# Mutating a minibinder against the spore coat protein CotE

The surface covered by this binder was a stretch of β-strands on CotE, an outer spore coat protein from Eubacteriales. It offered tryptophan, leucine and isoleucine side chains for nonpolar packing, with threonines, a histidine and a glutamate nearby as possible hydrogen-bond partners. The binder was a helical protein of 65 residues.

Target sequence: MRSIGGTKLKSSLKPYREIITKATCGDAKKVFRVSQLIPVPEGHHPTQILGATITKLQLATETNLSDTMYKPEPGIQIGGSFEIHVWYAHKNGKATEIVRQIVQFTETIPVTDFDQNILNLLDAKVEVMKSPECLETSIMKENKIKVEVEIGVYVEIVGETKVAVYTYQSDEDDD

Starting binder sequence: GPSPYGKPLTPEQAALLRRYSNSPSMRRMFRGNKEQLRMFAEAFAKYQGAYVTEEEVDEIYEEIQ

Predicted complex (target, then binder):
Amino acid sequence: MRSIGGTKLKSSLKPYREIITKATCGDAKKVFRVSQLIPVPEGHHPTQILGATITKLQLATETNLSDTMYKPEPGIQIGGSFEIHVWYAHKNGKATEIVRQIVQFTETIPVTDFDQNILNLLDAKVEVMKSPECLETSIMKENKIKVEVEIGVYVEIVGETKVAVYTYQSDEDDD
Amino acid sequence: GPSPYGKPLTPEQAALLRRYSNSPSMRRMFRGNKEQLRMFAEAFAKYQGAYVTEEEVDEIYEEIQ
Repeated sequence: MRSIGGTKLKSSLKPYREIITKATCGDAKKVFRVSQLIPVPEGHHPTQILGATITKLQLATETNLSDTMYKPEPGIQIGGSFEIHVWYAHKNGKATEIVRQIVQFTETIPVTDFDQNILNLLDAKVEVMKSPECLETSIMKENKIKVEVEIGVYVEIVGETKVAVYTYQSDEDDD
Repeated sequence: GPSPYGKPLTPEQAALLRRYSNSPSMRRMFRGNKEQLRMFAEAFAKYQGAYVTEEEVDEIYEEIQ
């Protein structure tokens, strides 16, 4: 290394290269509730709810990542659906029945850890963190059943970023 | 086998589960569909703070057939 005028270069520094790579550049997670009113067939008049089960959960991001991430309060909008089954008794417990409904929902998940230096947003990968669970059921006026379902989701934000990596030539050839 | 996180259905609760599962509409739904019966039985037991065994589900399923 030749040094003139107090440069900061070190002759032994390994060269580095900037690479563009896909990386996790943020995440978002939330536990939230979905409320739904489920109509019951006329004339049934439920007297007791016997149980509820949730199946067929589907999740997806609903909005363009770029639009979402550059707003003043960044968040990932997700959408999804599930099928709820509610069993109930009517006719003073002498009869039982089921209602089924597909429930659609949208939720905004606040972003809490986001790399502002990304080059490109590529994807938001949505995963179930807490499986849907029916927390409450209520028999409502006018022959409806109210349900409240709790769901937990995790969103991994993937983007392109530049990282510096040290490169060096191996001293071990053909050994 | 039974879950250590719950209690078994009481005899009264088990009788209710069996009666509800055998109602005409439920019998039609569960006939040939053991998974649907299991879903109902487990949901019913959970609402009681209890658990149901696979043996109980099997017994009810055989009655419905």

Every verdict on binding came from a prediction, and the structures were likewise computed rather than measured.

At the start, the binder's first helix placed Tyr20 against target Leu50 and Thr96. Its second helix laid Met26 on target Trp87 and Met29 on target Ile98, while its third brought Phe40, Phe44 and Tyr47 around target Leu50. Each mutant was made from, and compared with, the parent sequence, meaning the best design up to that point.

## Arg19Gln and Ala43Met

Together, Arg19Gln and Ala43Met were predicted to be detrimental to binding. Binder Arg19 had hydrogen-bonded to the backbone of target Gly93, and Ala43 had rested against target Gly51 and Trp87. The mutant could not be placed reliably on CotE and was dropped. Glutamine may have been too short or methionine too bulky, but their effects were not separated.

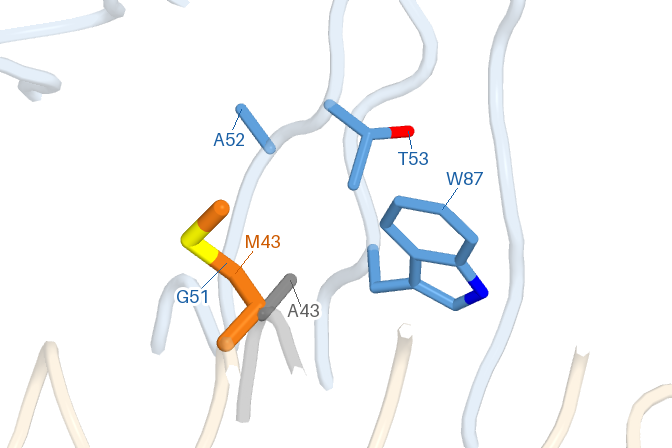
Ala43Met beside target Gly51, Thr53 and Trp87, with the old side chain gray, the new one orange and target residues blue. Throughout, dashed lines are the polar contacts of just the one model drawn; the discussion ignores those that don't recur across predictions.

## Tyr20Thr

For the Tyr20Thr mutant, the predicted strength of binding shrank. Binder Tyr20 had lain against target Leu50 and Thr96, with a backbone hydrogen bond to the latter. No dependable complex emerged, but a short, β-branched threonine probably could not cover the same surface as the ring. Tyrosine stayed.

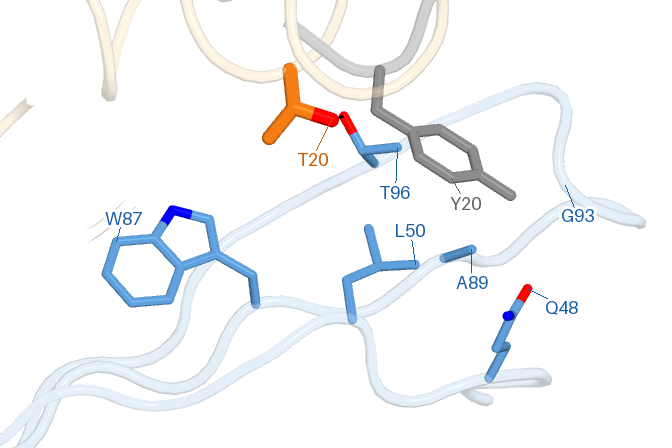
Tyr20Thr near target Leu50, Trp87 and Thr96.

## Tyr20Arg, Ser23Asn and Gln36Val

On this prediction, Tyr20Arg, Ser23Asn and Gln36Val would make binding weaker. Binder Tyr20 and the loop residue Ser23 had both hydrogen-bonded to target Thr96, whereas Gln36 in the third helix only grazed CotE. Disruption around that threonine was a plausible cause, although the mutant's position was uncertain. The parent sequence was retained.

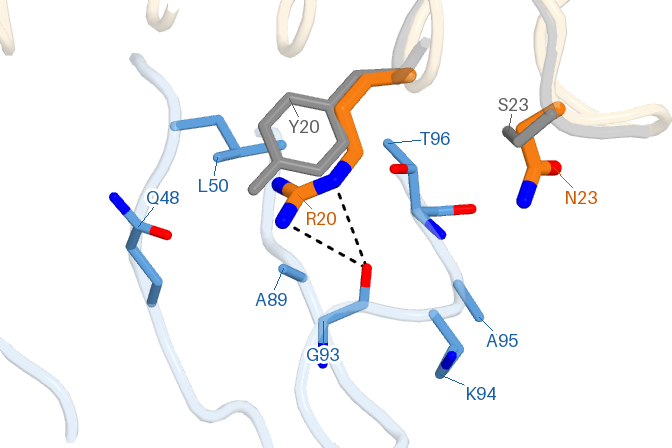
Tyr20Arg and Ser23Asn near target Leu50, Gly93 and Thr96.

## Tyr20Ile, Phe40Tyr and Ala43Trp

Adding Tyr20Ile, Phe40Tyr and Ala43Trp was expected to weaken binding. The original residues had together covered target Leu50, Gly51, Trp87 and Thr96. Losing one ring while forcing a larger one into an alanine's space may have spoiled the fit, but no trustworthy structure showed this. None of the mutations was kept.

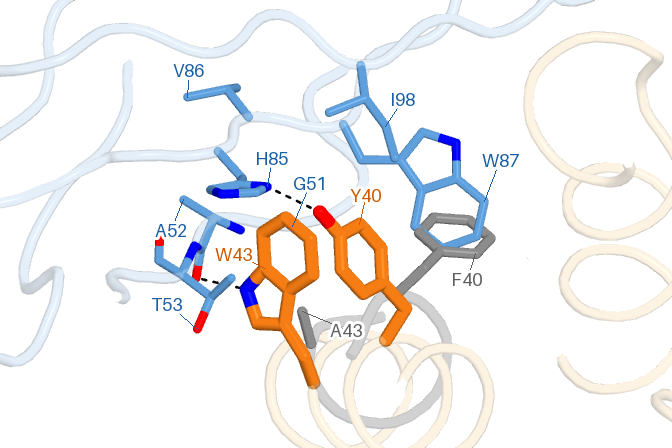
Ala43Trp and Phe40Tyr near target Gly51, His85 and Trp87.

## Phe40Lys and Tyr47Asn

Between the Phe40Lys and Tyr47Asn mutant and the parent sequence, the predicted advantage went to the mutant. Binder Phe40 had touched target Leu50 and Trp87. Lys40 instead lay along target Thr53, His85, Trp87 and Ile98, hydrogen-bonding to the first two. Lysine's hydrocarbon stem and polar tip seemed suited to this mixed patch.

Binder Asn47 gave up tyrosine's hydrogen bond to target Thr137 but made one to the backbone of target Ile49, staying against Leu50. Elsewhere, binder Leu17 and Tyr20 gained contact with target Trp87, while target Thr96 lost its backbone bond from Tyr20 and its packing with binder Met26. Neither mutation could be credited alone, and both entered the parent sequence.

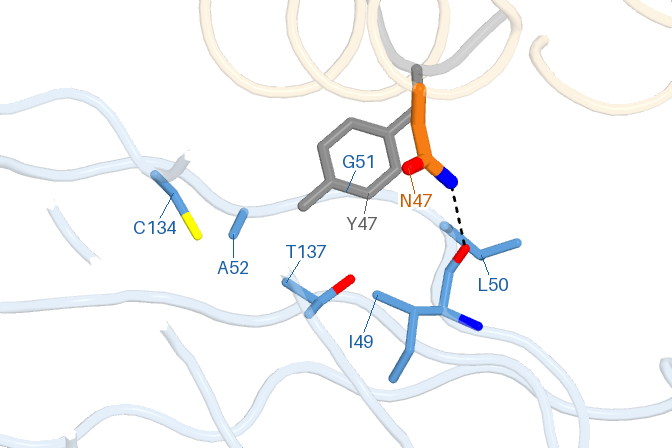
Tyr47Asn near target Ile49, Leu50 and Thr137.

## Ser21Leu, Gln36Lys and Lys46Arg

Applied to the new parent sequence, Ser21Leu, Gln36Lys and Lys46Arg were predicted to be highly detrimental. Binder Ser21 and Gln36 had been peripheral, and Lys46 had formed a salt bridge with target Glu133. Since arginine preserves the charge, these contacts did not explain so large a loss. The mutant had no reliable placement and was discarded.

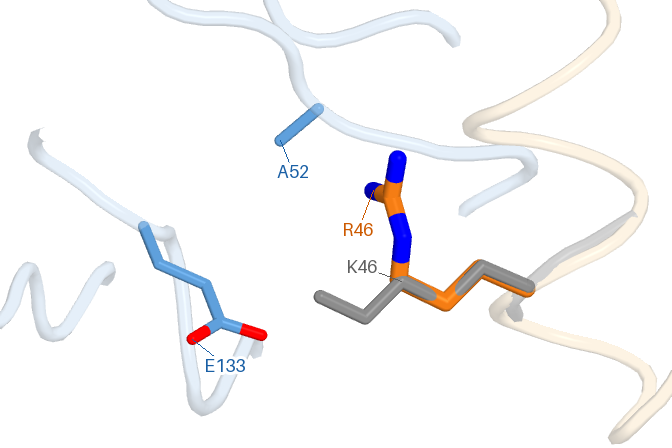
Lys46Arg near target Ala52 and Glu133.

## Met26Leu, Gln36Lys and Phe44Val

With Met26Leu, Gln36Lys and Phe44Val, computed binding strength fell sharply. Binder Met26 had stretched across target Trp87, Glu97 and Ile98, Phe44 had covered target Leu50, and Gln36 had brushed target His85. Shorter, branched residues at 26 and 44 may have fitted poorly despite remaining hydrophobic. The new contacts were unresolved, and the parent sequence stood.

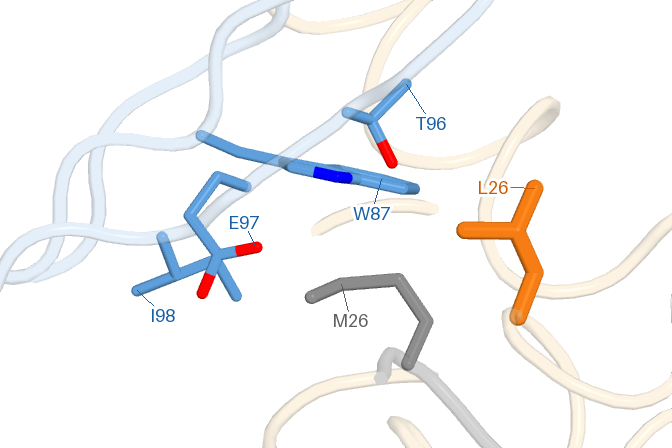
Met26Leu near target Trp87, Glu97 and Ile98.

## Leu17Met and Phe44Gln

As modelled, Leu17Met and Phe44Gln would make binding much weaker. Binder Leu17 had met target Trp87, and Phe44 had met target Leu50. An amide is a poor partner for leucine, which may have contributed, but without a credible complex the blame could not be divided. Both mutations were set aside.

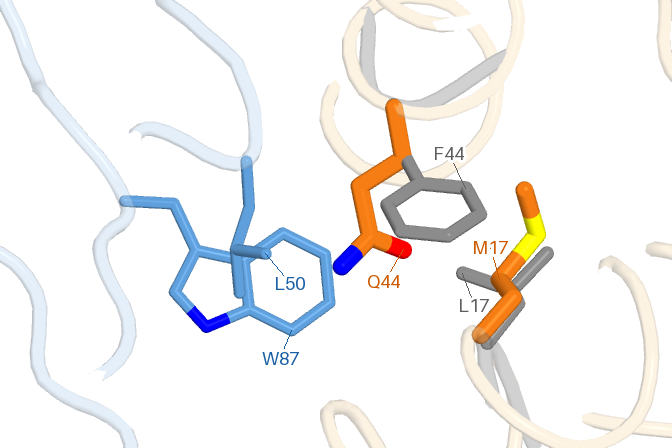
Phe44Gln and Leu17Met near target Leu50 and Trp87.

## Phe44Ile and Lys46Ile

Introducing Phe44Ile and Lys46Ile was expected to loosen binding greatly. The third helix lost both a ring against target Leu50 and the charge paired with target Glu133. Two β-branched residues might also have strained the helix. How this mutant would sit remained unclear, and it was not carried forward.

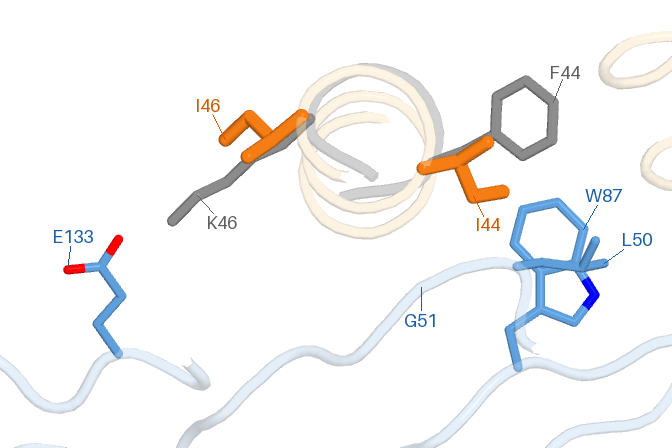
Phe44Ile and Lys46Ile near target Leu50, Trp87 and Glu133.

## Lys40Ala, Lys46Arg and Asn47Ile

Against Lys40Ala, Lys46Arg and Asn47Ile, the parent sequence held a large predicted advantage and was kept. No convincing complex was obtained. Alanine could not reproduce binder Lys40's reach to target Thr53 and His85, and isoleucine had no polar side chain to offer the backbone of target Ile49. Either loss could have mattered, as could the arginine.

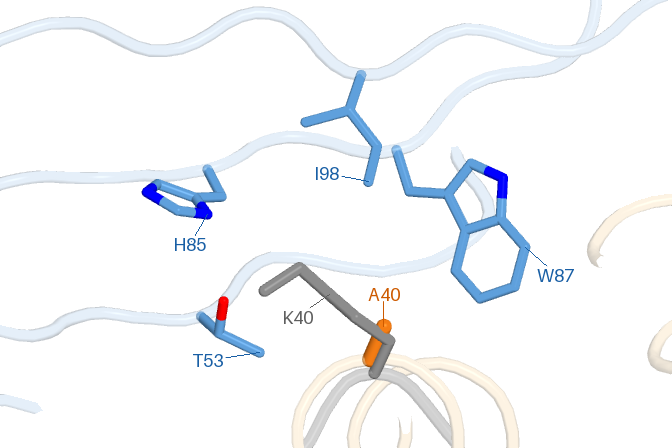
Lys40Ala near target Thr53, His85, Trp87 and Ile98.

## Asn22Arg and Gln36Arg

Asn22Arg and Gln36Arg were predicted to harm binding. Binder position 22 made no lasting contact before or after, and position 36 lost only a glancing touch on target His85. Binder Arg19 even gained a hydrogen bond to the backbone of target Gly93, so the contacts left the result unexplained. Neither mutation was adopted.

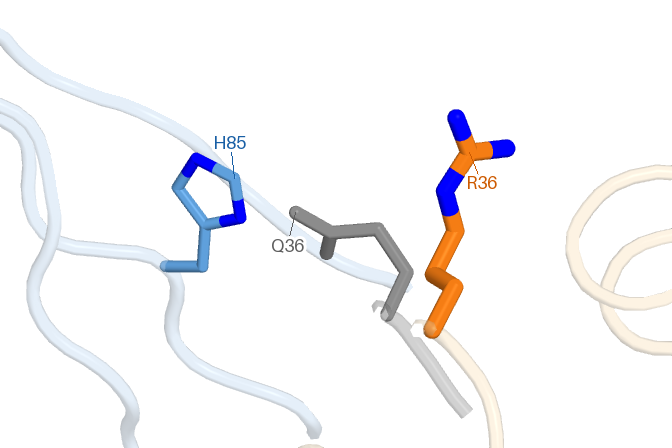
Gln36Arg near target His85.

## Phe44Ser, Lys46Glu and Asn47Tyr

For the mutant carrying Phe44Ser, Lys46Glu and Asn47Tyr, predicted binding strength grew. Where binder Phe44 had leaned on target Leu50, Ser44 hydrogen-bonded to that residue's backbone and touched target Trp87. The restored Tyr47 covered target Ile49, Leu50 and Gly51 and hydrogen-bonded to Thr137. Binder Tyr20 recovered its backbone bond to target Thr96, while Ala43 left target Gly51.

Binder Glu46, however, replaced a salt bridge with a like charge near target Glu133. The gains at 44 and 47 may have outweighed that repulsion, although no mutation was isolated. All three joined the parent sequence.

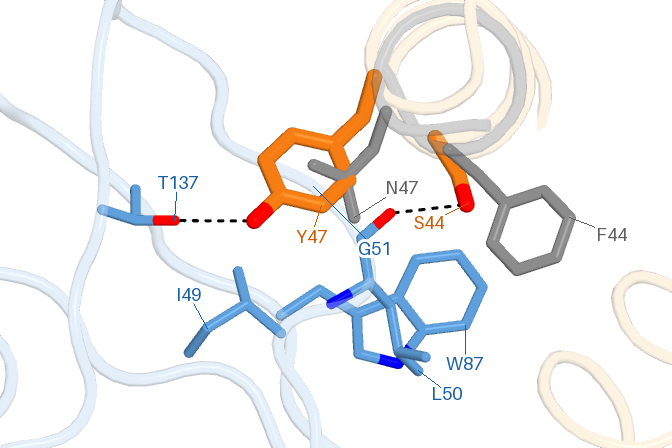
Asn47Tyr and Phe44Ser near target Ile49, Leu50, Trp87 and Thr137.

## Tyr20Ile and Met29Asp

According to the prediction, Tyr20Ile and Met29Asp would make binding far weaker. Binder Tyr20 had by now spanned target Leu50, Trp87, Gly93 and Thr96, and Met29 had covered target Ile98. Removing the ring and setting a charge beside a nonpolar residue could both have been costly. The mutant lacked a well-defined position and was rejected.

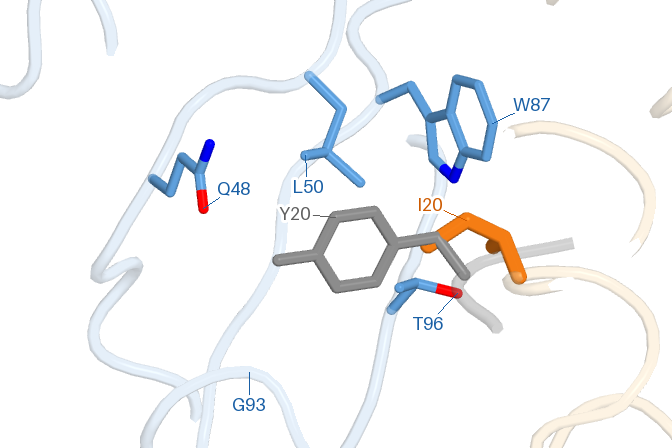
Tyr20Ile near target Leu50, Trp87, Gly93 and Thr96.

## Ser23Val, Met26Gln and Met39His

Adding Ser23Val, Met26Gln and Met39His was expected to weaken binding severely. Valine lacked the hydroxyl that binder Ser23 could offer target Thr96, and glutamine put a polar group where Met26 had met target Trp87 and Ile98. Binder Met39 had only skimmed target Thr53. With the complex uncertain, the first two changes were merely the likelier causes, and the parent sequence remained.

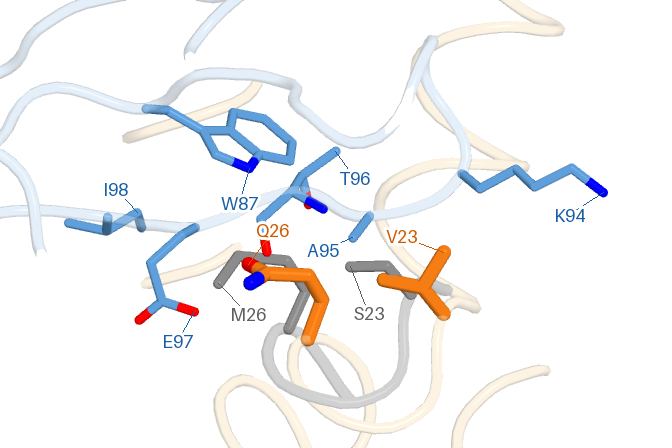
Met26Gln and Ser23Val near target Trp87, Thr96 and Ile98.

## Tyr20Trp and Ser44Tyr

Comparing Tyr20Trp and Ser44Tyr with the parent sequence, the prediction strongly favored the parent. Binder Tyr20 and Ser44 had both engaged target Leu50 and Trp87, so enlarging them together may have overcrowded that patch. No reliable structure confirmed this, and the pair was dropped.

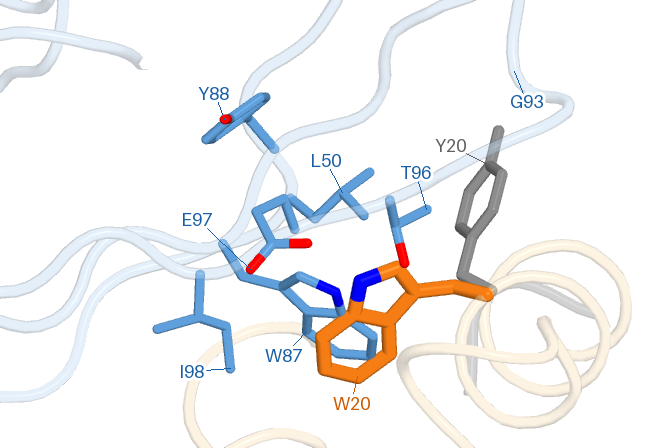
Tyr20Trp near target Leu50, Trp87 and Thr96.

## Lys40His

On its own, Lys40His was predicted to benefit binding. Binder His40 kept lysine's packing against target His85, Trp87 and Ile98 but lost the hydrogen bonds to Thr53 and His85. Binder Phe30 gained contact with target Ile98, and Met39 with target Thr53 and Thr55, while Tyr47 lost its bond to target Thr137. The compact ring apparently allowed closer packing that was worth more than the lost bonds. The mutation was kept.

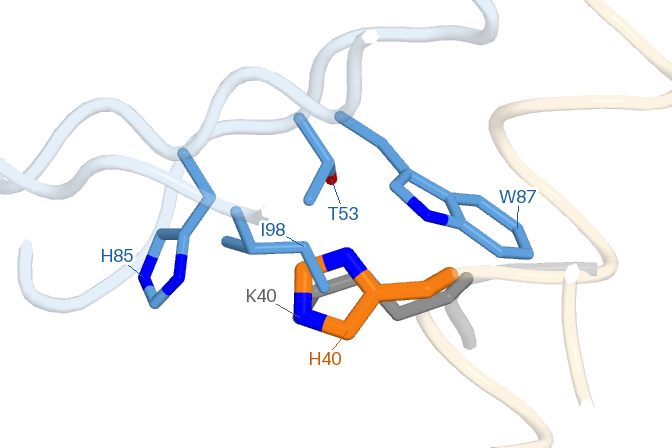
Lys40His near target Thr53, His85, Trp87 and Ile98.

## The final design

The Lys40His mutant was the best design overall and was predicted to bind far better than the start, with a confidently modelled interface. Its net mutations were Phe40His, Phe44Ser and Lys46Glu, all in the third helix.

Final binder sequence: GPSPYGKPLTPEQAALLRRYSNSPSMRRMFRGNKEQLRMHAEASAEYQGAYVTEEEVDEIYEEIQ

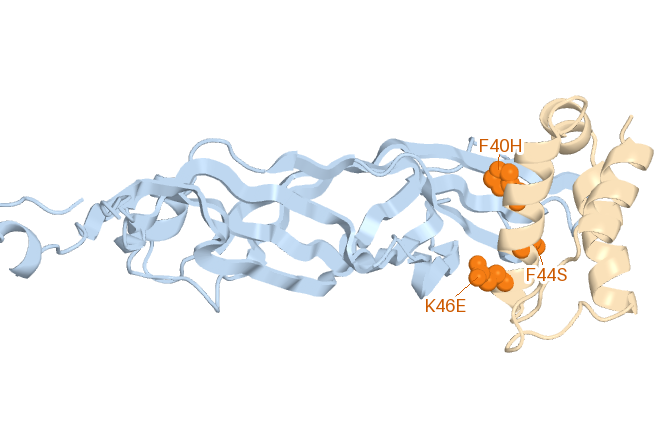
The final complex, with CotE pale blue, the binder pale orange and side chains that differ from the start as orange spheres.

## What CotE wanted from a binder

The predictions favored enclosing target Trp87 and Ile98 with mostly nonpolar side chains, supplied by binder Leu17, Tyr20, Met26, Met29 and Phe30. Tyrosine was preferred at binder position 20, although only threonine was tested there alone. At position 40, histidine outdid lysine directly. Small hydroxyl-bearing residues suited binder positions 23, 25 and 44, which bonded to target Thr96, Glu97 and the Leu50 backbone, respectively. Binder Tyr47 covered the target strand from Ile49 to Gly51, while Met39 and Ala43 met target Thr53.

The predictions disfavored mutants that replaced binder Tyr20, Met26 or Met29, cut position 40 to alanine, or put large new side chains at 43 or 44. Most of those warnings came from combined mutations, so they applied more firmly to the combinations than to any single change.